# Changing a nanobody's loops against UPF0473 protein B5E75_05090

The starting design is a 123-residue nanobody whose three binding loops, the CDRs, rest against a helix and a neighbouring loop and strand of the target, UPF0473 protein B5E75_05090 from Bacillota. All structures and outcomes here come from computer predictions scored at the interface, and none is measured.

Target sequence: MDVNKIKVIDDDGNELEFDVLFTFDSEDTGKKYVLYYDADDEDAQVYSSIYDDEGNLYPIETPDEWDMIEEVFNSFMAEDEE

Starting nanobody: QLQLVESGGGLVQAGGSLRLSCTASGFTRYMGWFRQGPGKEREFVASIRYSDGDTYYADSVKGRFTISRDNAKNTLYLQMNSLKSEDTAVYYCAATNSLDDDYYDRESYYDYWGKGTRVTVSS

Structure prediction before any mutation:
């Protein structure tokens, strides 16, 4: 199994597969976060969710979490561009 | 699931002003306004980014429309001044939590949409 992929069931029951960009843990929230995108989409956008050890995804609900994730994401993208 | 509800549409004379509102049921990283005029495709109007408040406008509305948001209320506003007949349209609120900010003016960038509010500008 490719450890760089996640699977999501959409509202219609279809299984969607996304590529993992990266994951990180936050000591401040005690949660684990995954960033992912649809590799089949040429205009793919990057999204993030909370994940657990069973691979379930949960929505990110607070502005402070989104600010943190954005900072981590922007740092990741800046290092890749160099 | 995130829900968006627009309000504030109506009939206004050319040269007049109108303020649209859109309330989101949860957090959004980007919110924006699109519009669809009679016989036209839906087009980008304006968007605003939560994190730094950066705003983006279509050339056709720049200088006349102002987008803003009240983050405490999860509410998006569009202040429309100096209205023209070509501003007549159904105005749609849109939102997304995408981390990529290169696509702010595309319909496909936004995952959540309101049902729209009608603005009619008469001469």
């Amino acid at each position: 199994m490719d450890v760089n992929k996640i699977k999501v069931i959409d509202d219609d029951g279809n299984e969607l597969e996304f590529d993992v960009l990266f994951t990180f843990d936050s000591e401040d929230t005690g949660k684990k976060y995954v960033l992912y995108y649809d590799a089949d989409d040429e205009d793919a956008q990057v999204y993030s969710s909370i994940y657990d050890d069973e691979g379930n995804l949960y929505p990110i609900e607070t502005p402070d979490e989104w600010d943190m994730i954005e900072e981590v994401f922007n740092s990741f993208m800046a290092e890749d561009e160099e | 699931q995130l829900q968006l509800v627009e309000s504030g549409g109506g009939l206004v004379q050319a040269g007049g002003s109108l303020r649209l509102s859109c309330t989101a049921s949860g957090f959004t990283r980007y919110m924006g306004w699109f519009r669809q005029g009679p016989g036209k495709e839906r087009e980008f109007v304006a968007s605003i980014r939560y994190s730094d408040g950066d705003t983006y406008y279509a050339d056709s509305v720049k200088g006349r429309f102002t987008i803003s948001r009240d983050n405490a209320k999860n509410t998006l506003y569009l202040q429309m001044n100096s209205l023209k007949s070509e501003d007549t349209a159904v105005y749609y609120c849109a939102a997304t939590n995408s981390l990529d900010d290169d696509y702010y003016d595309r319909e496909s960038y936004y995952d959540y949409w309101g049902k729209g509010t009608r603005v009619t500008v008469s001469s």

Numbering runs sequentially along each chain, without an antibody scheme. In CDR3, Leu99 nestles among the target's hydrophobic Leu35, Val46, Trp66, Ile69 and Phe73, and forms a backbone hydrogen bond with Val46. The nanobody's Ser98, Asp100 and Tyr109 gather around target Gln45, while Asp111 hydrogen-bonds to target Tyr47 and Arg106 pairs with target Asp43.

The nanobody's Phe27, Arg29, Tyr50 and Asn97 cover Pro63 and Trp66 on the target helix, and Arg29 adds a salt bridge to target Glu70. Each variant is built on and compared with the current lead, initially this design.

## Arginine 49 to glycine, asparagine 97 to glycine

The double glycine variant is predicted to bind more weakly. Arg49 in CDR2 has no stable contact to lose, but Asn97 lies against target Trp66. The variant cannot be placed reliably, so lost packing and floppier loops are only possible explanations.

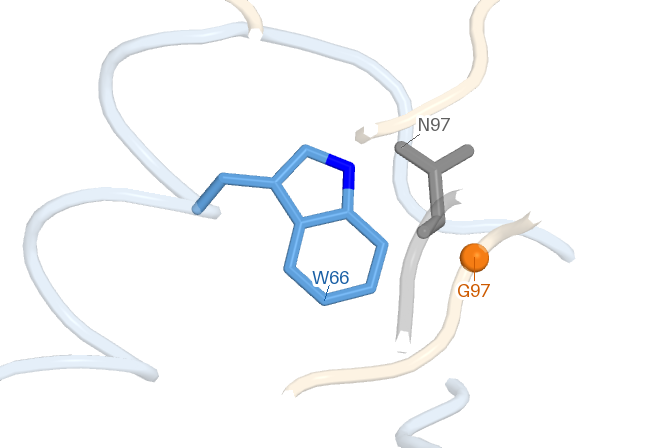
Asparagine 97 to glycine beside target Trp66, with the old side chain gray, the new residue orange and the target blue. Here and below, any dashes link polar atoms that lie close in one sampled model; the description keeps to bonds found in a majority of the models.

## Arginine 49 to aspartate, tyrosine 109 to tryptophan

Asp49 with Trp109 makes a poorer predicted binder. One change reverses a charge, and the other enlarges a ring that rests on target Gln45. The new binding geometry is uncertain, and neither change can be singled out.

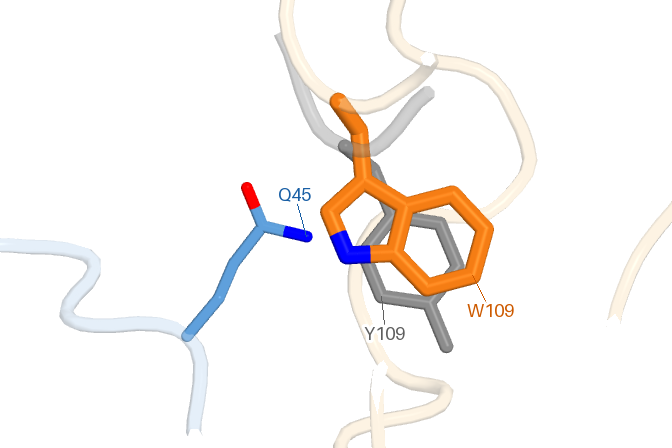
Tyrosine 109 to tryptophan beside target Gln45.

## Serine 98 to leucine, leucine 99 to arginine

Leu98 and Arg99 are predicted to destabilize the complex severely. Leucine cannot reproduce serine's side-chain hydrogen bond to target Gln45, and arginine brings a charge to the hydrophobic patch. Burying that charge is plausibly costly, though there is no dependable structure to show it.

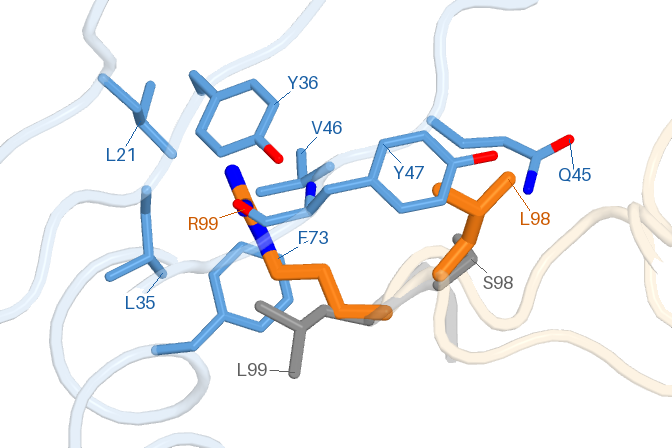
Serine 98 to leucine and leucine 99 to arginine, overlaid on the lead's pose near target Leu35, Gln45, Val46 and Phe73.

## Arginine 29 to glutamine, serine 98 to arginine

With Gln29 and Arg98, the design is far inferior by the score. Neutral glutamine in CDR1 cannot keep the salt bridge to target Glu70, and arginine may be too large for serine's place against target Gln45 and Tyr47. The new contacts are unresolved.

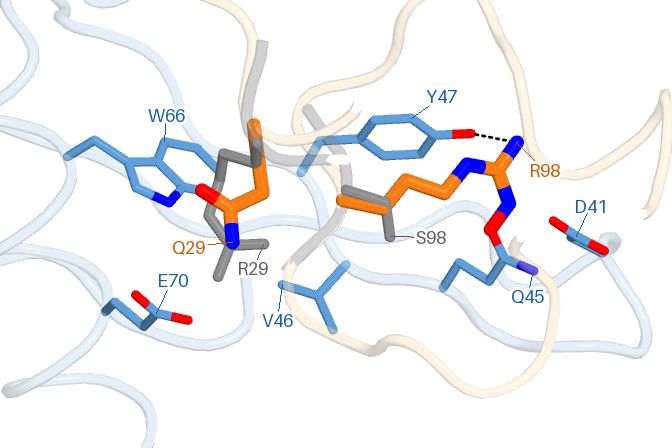
Arginine 29 to glutamine and serine 98 to arginine, with target Gln45, Tyr47, Trp66 and Glu70.

## Serine 98 to tyrosine, serine 108 to asparagine

The variant carrying Tyr98 and Asn108 is predicted to bind much more weakly. Ser108 only grazes target Gln45, whereas Ser98 hydrogen-bonds to it. Crowding at 98 therefore seems the likelier cause, although the model finds no convincing arrangement.

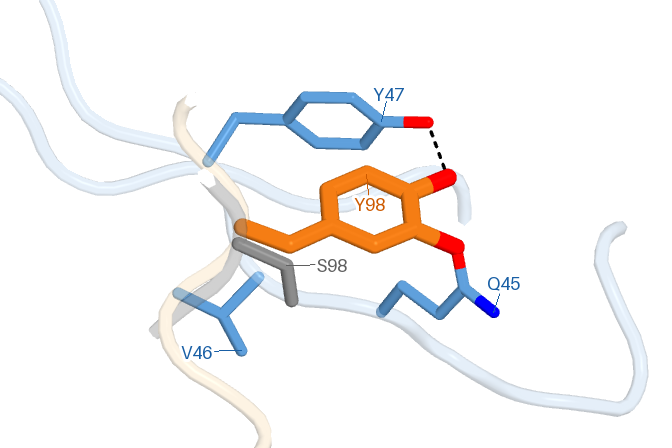
Serine 98 to tyrosine near target Gln45, Val46 and Tyr47.

## Tyrosine 50 to valine, threonine 96 to valine

The predicted effect of these valines is negative. CDR2 gives up the ring that meets target Pro63, and CDR3 loses a hydroxyl at the fringe of target Gln45 and Tyr47. With the variant's placement uncertain, the cause stays open.

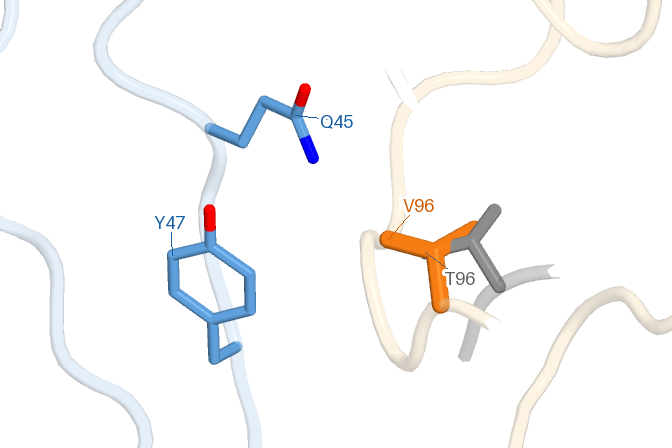
Threonine 96 to valine near target Gln45 and Tyr47.

## Serine 98 to proline, tyrosine 109 to phenylalanine

Pro98 with Phe109 is inferior by the score. Both original residues hydrogen-bond to target Gln45, but Tyr109 uses its backbone, which phenylalanine could also do. Proline removes serine's hydroxyl and constrains the loop, making it the stronger suspect in the absence of a reliable structure.

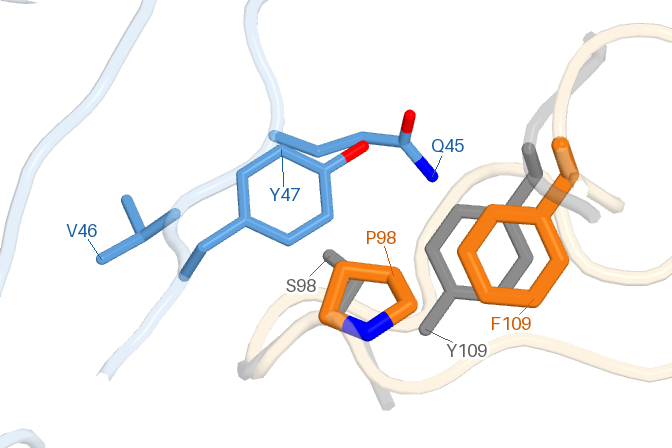
Serine 98 to proline and tyrosine 109 to phenylalanine, with target Gln45, Val46 and Tyr47.

## Aspartate 101 to threonine, aspartate 102 to glutamate

Thr101 and Glu102 leave predicted binding essentially unchanged. Neither CDR3 position engages the target consistently before or after, which may explain the tolerance. Leu99 picks up a contact with target Glu70, but the changes are not kept.

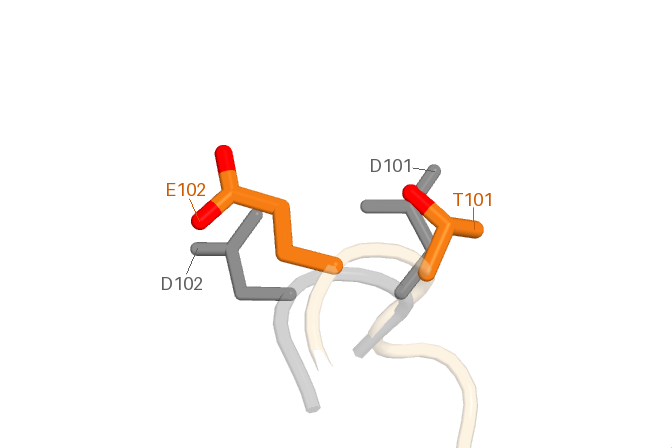
Aspartate 101 to threonine and aspartate 102 to glutamate, with no target residue close enough to draw.

## Tyrosine 50 to glutamine, threonine 96 to arginine

Gln50 and Arg96 give a much poorer predicted binder. The ring against target Pro63 goes, and a long, charged side chain replaces a small one near target Gln45 and Tyr47. Arginine may disturb CDR3, but the model is too uncertain to say.

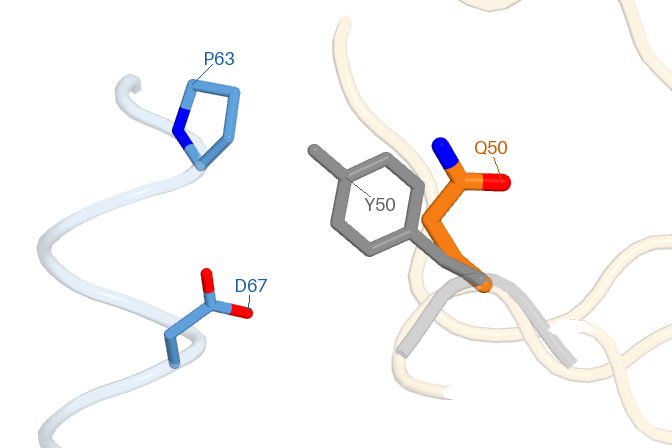
Tyrosine 50 to glutamine, overlaid on the lead's pose near target Pro63 and Asp67.

## Arginine 29 to serine, threonine 96 to alanine

Trimming to Ser29 and Ala96 is predicted to destabilize the complex. No clear binding mode emerges, but serine lacks both the length to lie along target Trp66 and the charge to pair with Glu70. As with glutamine here, losing the salt bridge may contribute.

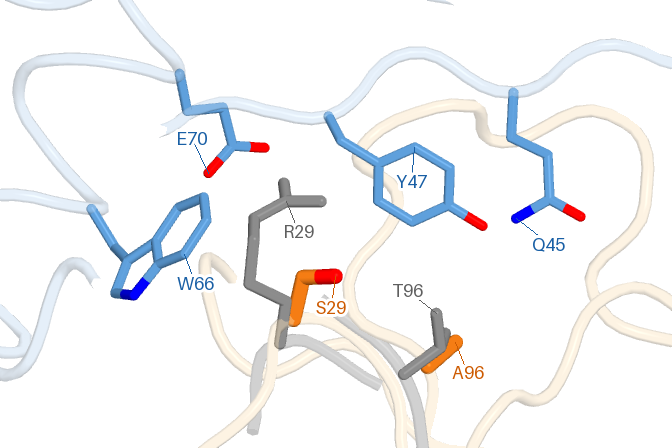
Arginine 29 to serine and threonine 96 to alanine, overlaid on the lead's pose with target Gln45, Tyr47, Trp66 and Glu70.

## Arginine 49 to tyrosine, tyrosine 50 to proline

For Tyr49 with Pro50, the predicted effect is strongly negative. Besides removing the ring that touches target Pro63, proline restricts the backbone and could reshape CDR2. Where the new residues sit cannot be established.

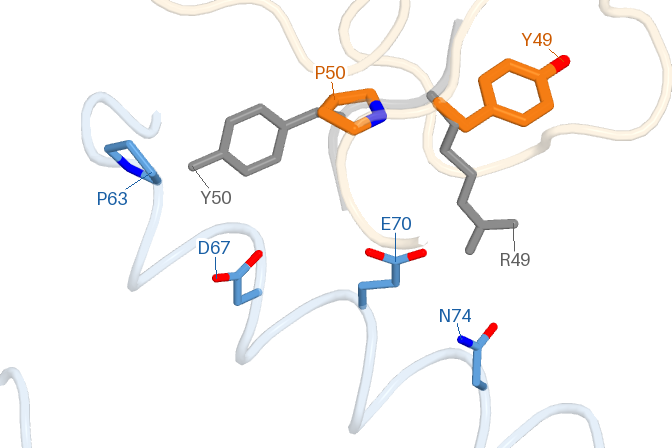
Arginine 49 to tyrosine and tyrosine 50 to proline, overlaid on the lead's pose near target Pro63, Asp67 and Glu70.

## Tyrosine 50 to methionine, tyrosine 109 to glutamine

Met50 with Gln109 is far inferior by the score. Flexible chains replace the rings against target Pro63 and Gln45. That may loosen both sides of the interface at once, though the prediction offers no trustworthy new contacts.

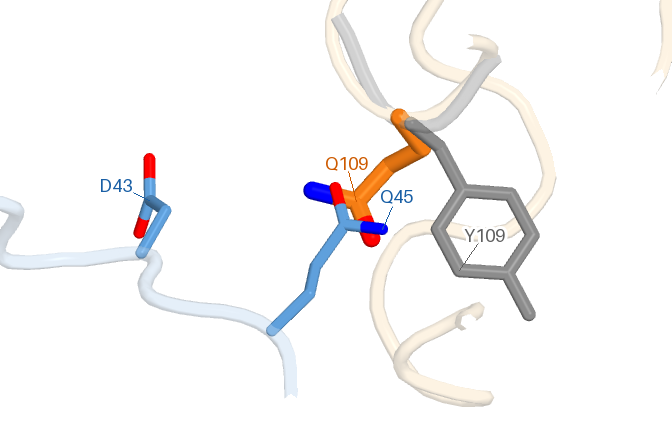
Tyrosine 109 to glutamine, overlaid on the lead's pose near target Asp43 and Gln45.

## Tyrosine 50 to phenylalanine, leucine 99 to threonine

With Phe50 and Thr99, the nanobody is predicted to bind far more weakly. Phenylalanine retains a ring for target Pro63, while threonine offers a hydroxyl to the hydrophobic patch. Polarity at 99 is a reasonable suspect, but the variant's position on the target is uncertain.

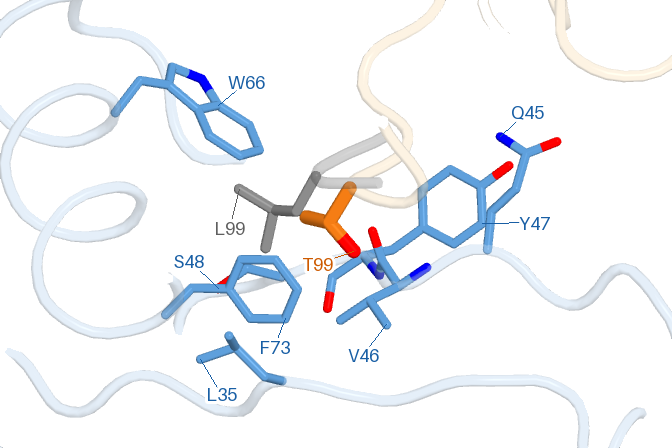
Leucine 99 to threonine, overlaid on the lead's pose among target Leu35, Val46, Trp66 and Phe73.

## Phenylalanine 27 to alanine, aspartate 100 to asparagine

Ala27 and Asn100 are predicted to stabilize the complex, and this variant becomes the current lead. Asn100 stays against target Gln45 and adds a hydrogen bond to the Val46 backbone. Its amide can donate hydrogen bonds where aspartate cannot, and shedding a negative charge may suit this acidic target.

Ala27 gives up the contacts with target Pro63 and Trp66, and Ser98 loses its hydrogen bond to target Gln45. Meanwhile, Tyr50 gains contact with target Thr62 and Trp66, and Ser51 with target Asp67. Either change could account for the gain.

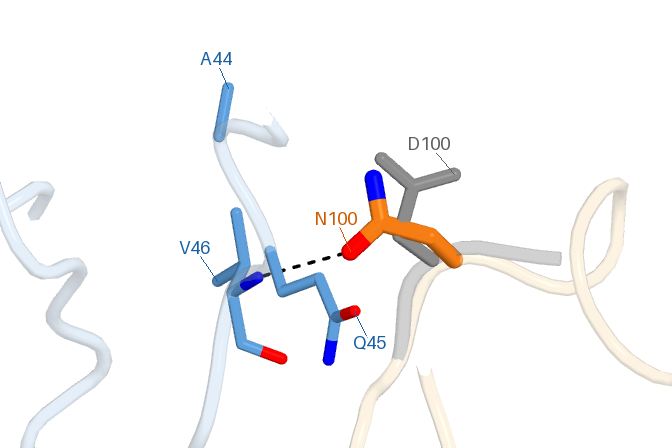
Aspartate 100 to asparagine beside target Ala44, Gln45 and Val46.

## Serine 51 to glycine, tyrosine 103 to tryptophan

Gly51 with Trp103 is a poorer predicted binder than the current lead. Tyr103 only brushes target Asp43, whereas tryptophan covers Asp43, Ala44 and Gln45. Arg49 also gains a salt bridge to target Glu70, and Ser98 recovers its bond to target Gln45.

However, Gly51 loses serine's hydrogen bond to target Glu70 and nearly all its packing against Trp66 and Asp67, while Tyr50 leaves target Thr62. These losses around the helix seem to outweigh the additions.

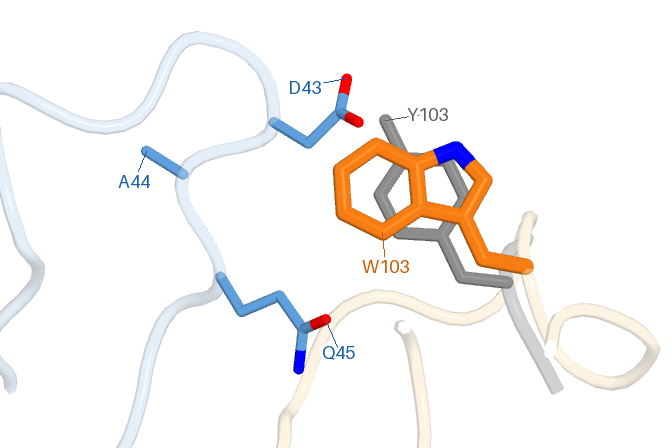
Tyrosine 103 to tryptophan beside target Asp43, Ala44 and Gln45.

## Serine 51 to asparagine, serine 98 to asparagine

The two asparagines are predicted to destabilize the complex greatly. Ser51 fits against target Trp66, Asp67 and Glu70, and Ser98 against target Gln45 and Tyr47. The variant has no dependable placement, but since asparagine is also polar, size or geometry may be the problem.

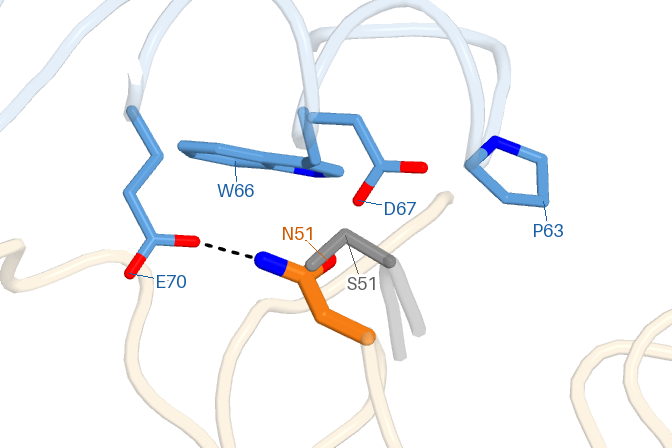
Serine 51 to asparagine near target Pro63, Trp66, Asp67 and Glu70.

## Alanine 27 to methionine, tyrosine 50 to serine

Met27 with Ser50 is superior by the score and becomes the current lead. Where alanine makes no lasting contact, methionine stretches across target Glu61, Thr62, Pro63 and Trp66. Ser50 only skims target Pro63 and Trp66, so CDR1 appears to take over the surface that tyrosine covered. A ring at 50 is thus dispensable in this setting, despite the earlier losses in variants that replace it.

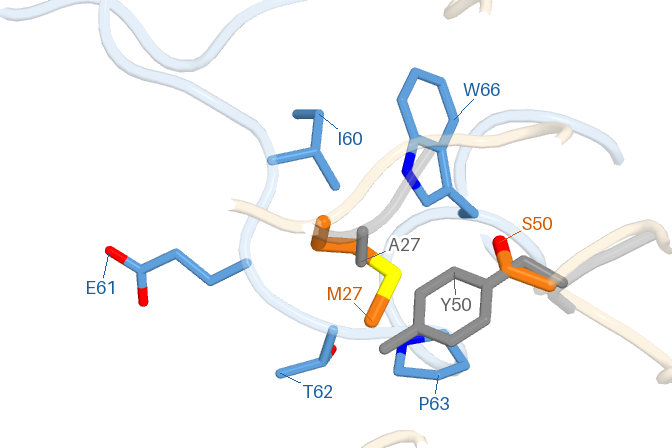
Alanine 27 to methionine and tyrosine 50 to serine, with target Ile60, Glu61, Thr62, Pro63 and Trp66.

## Leucine 99 to valine, asparagine 100 to serine

With Val99 and Ser100, the nanobody is predicted to bind more tightly, and both changes are kept. Valine no longer reaches target Leu35, Trp66 or Ile69, but still touches Val46, Glu70 and Phe73 and preserves the backbone bond to Val46. Ser100 also retains a hydrogen bond to that backbone, while its packing shifts from target Gln45 to Val46 and Phe73.

Farther away, Met27 gains backbone hydrogen bonds to target Ile60 and Trp66. The smaller pair may let the whole nanobody settle more snugly, though their separate contributions are unknown.

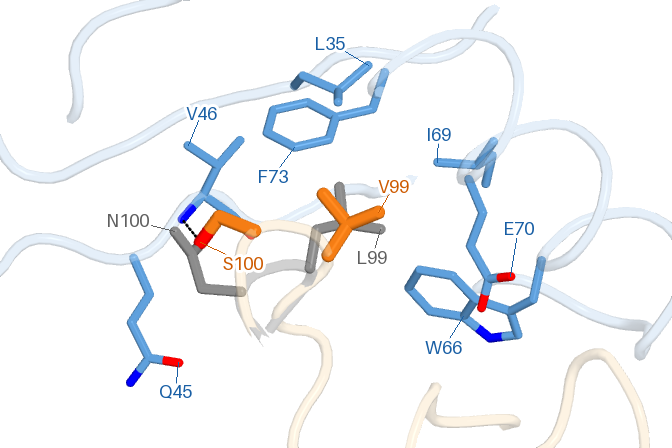
Leucine 99 to valine and asparagine 100 to serine, with target Gln45, Val46, Glu70 and Phe73.

## The final design and what the target favors

The best design overall carries phenylalanine 27 to methionine, tyrosine 50 to serine, leucine 99 to valine and aspartate 100 to serine. It is a far better predicted binder than the start, with an interface modelled at moderate confidence.

Final nanobody: QLQLVESGGGLVQAGGSLRLSCTASGMTRYMGWFRQGPGKEREFVASIRSSDGDTYYADSVKGRFTISRDNAKNTLYLQMNSLKSEDTAVYYCAATNSVSDDYYDRESYYDYWGKGTRVTVSS

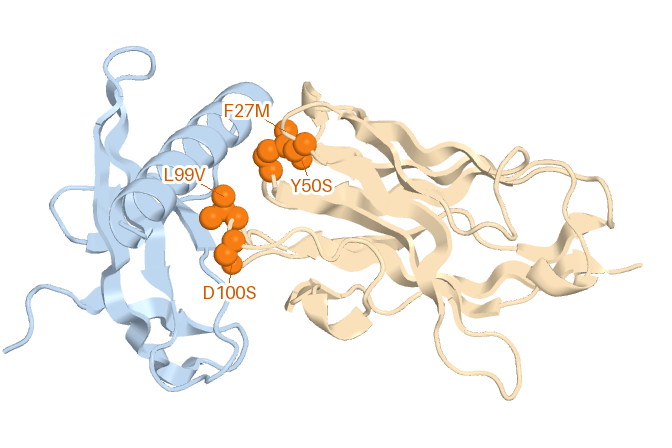
The final complex, with the target pale blue, the nanobody pale orange and side chains that differ from the start as orange spheres.

Because the changes come in pairs, preferences at single positions are inferences. Along the target's helix and the loop leading into it, the predictions favor a flexible hydrophobic methionine at nanobody position 27, paired with a small serine at 50. They also favor keeping the long, positive Arg29 and the small, polar Ser51 against target Trp66 and Glu70. The nanobody's Asn71 and Asn97 add packing against target Pro63 and Trp66, respectively.

Around target Gln45, Val46 and Tyr47, the predictions favor compact CDR3 residues: serine at 98, a nonpolar branched side chain at 99 and a small, neutral hydrogen-bond donor at 100, supported by the ring of Tyr109 and the hydrogen bond from Asp111. They argue against bulk or proline at 98, charge or polarity at 99, and giving up the bonds to target Glu70 from positions 29 and 51.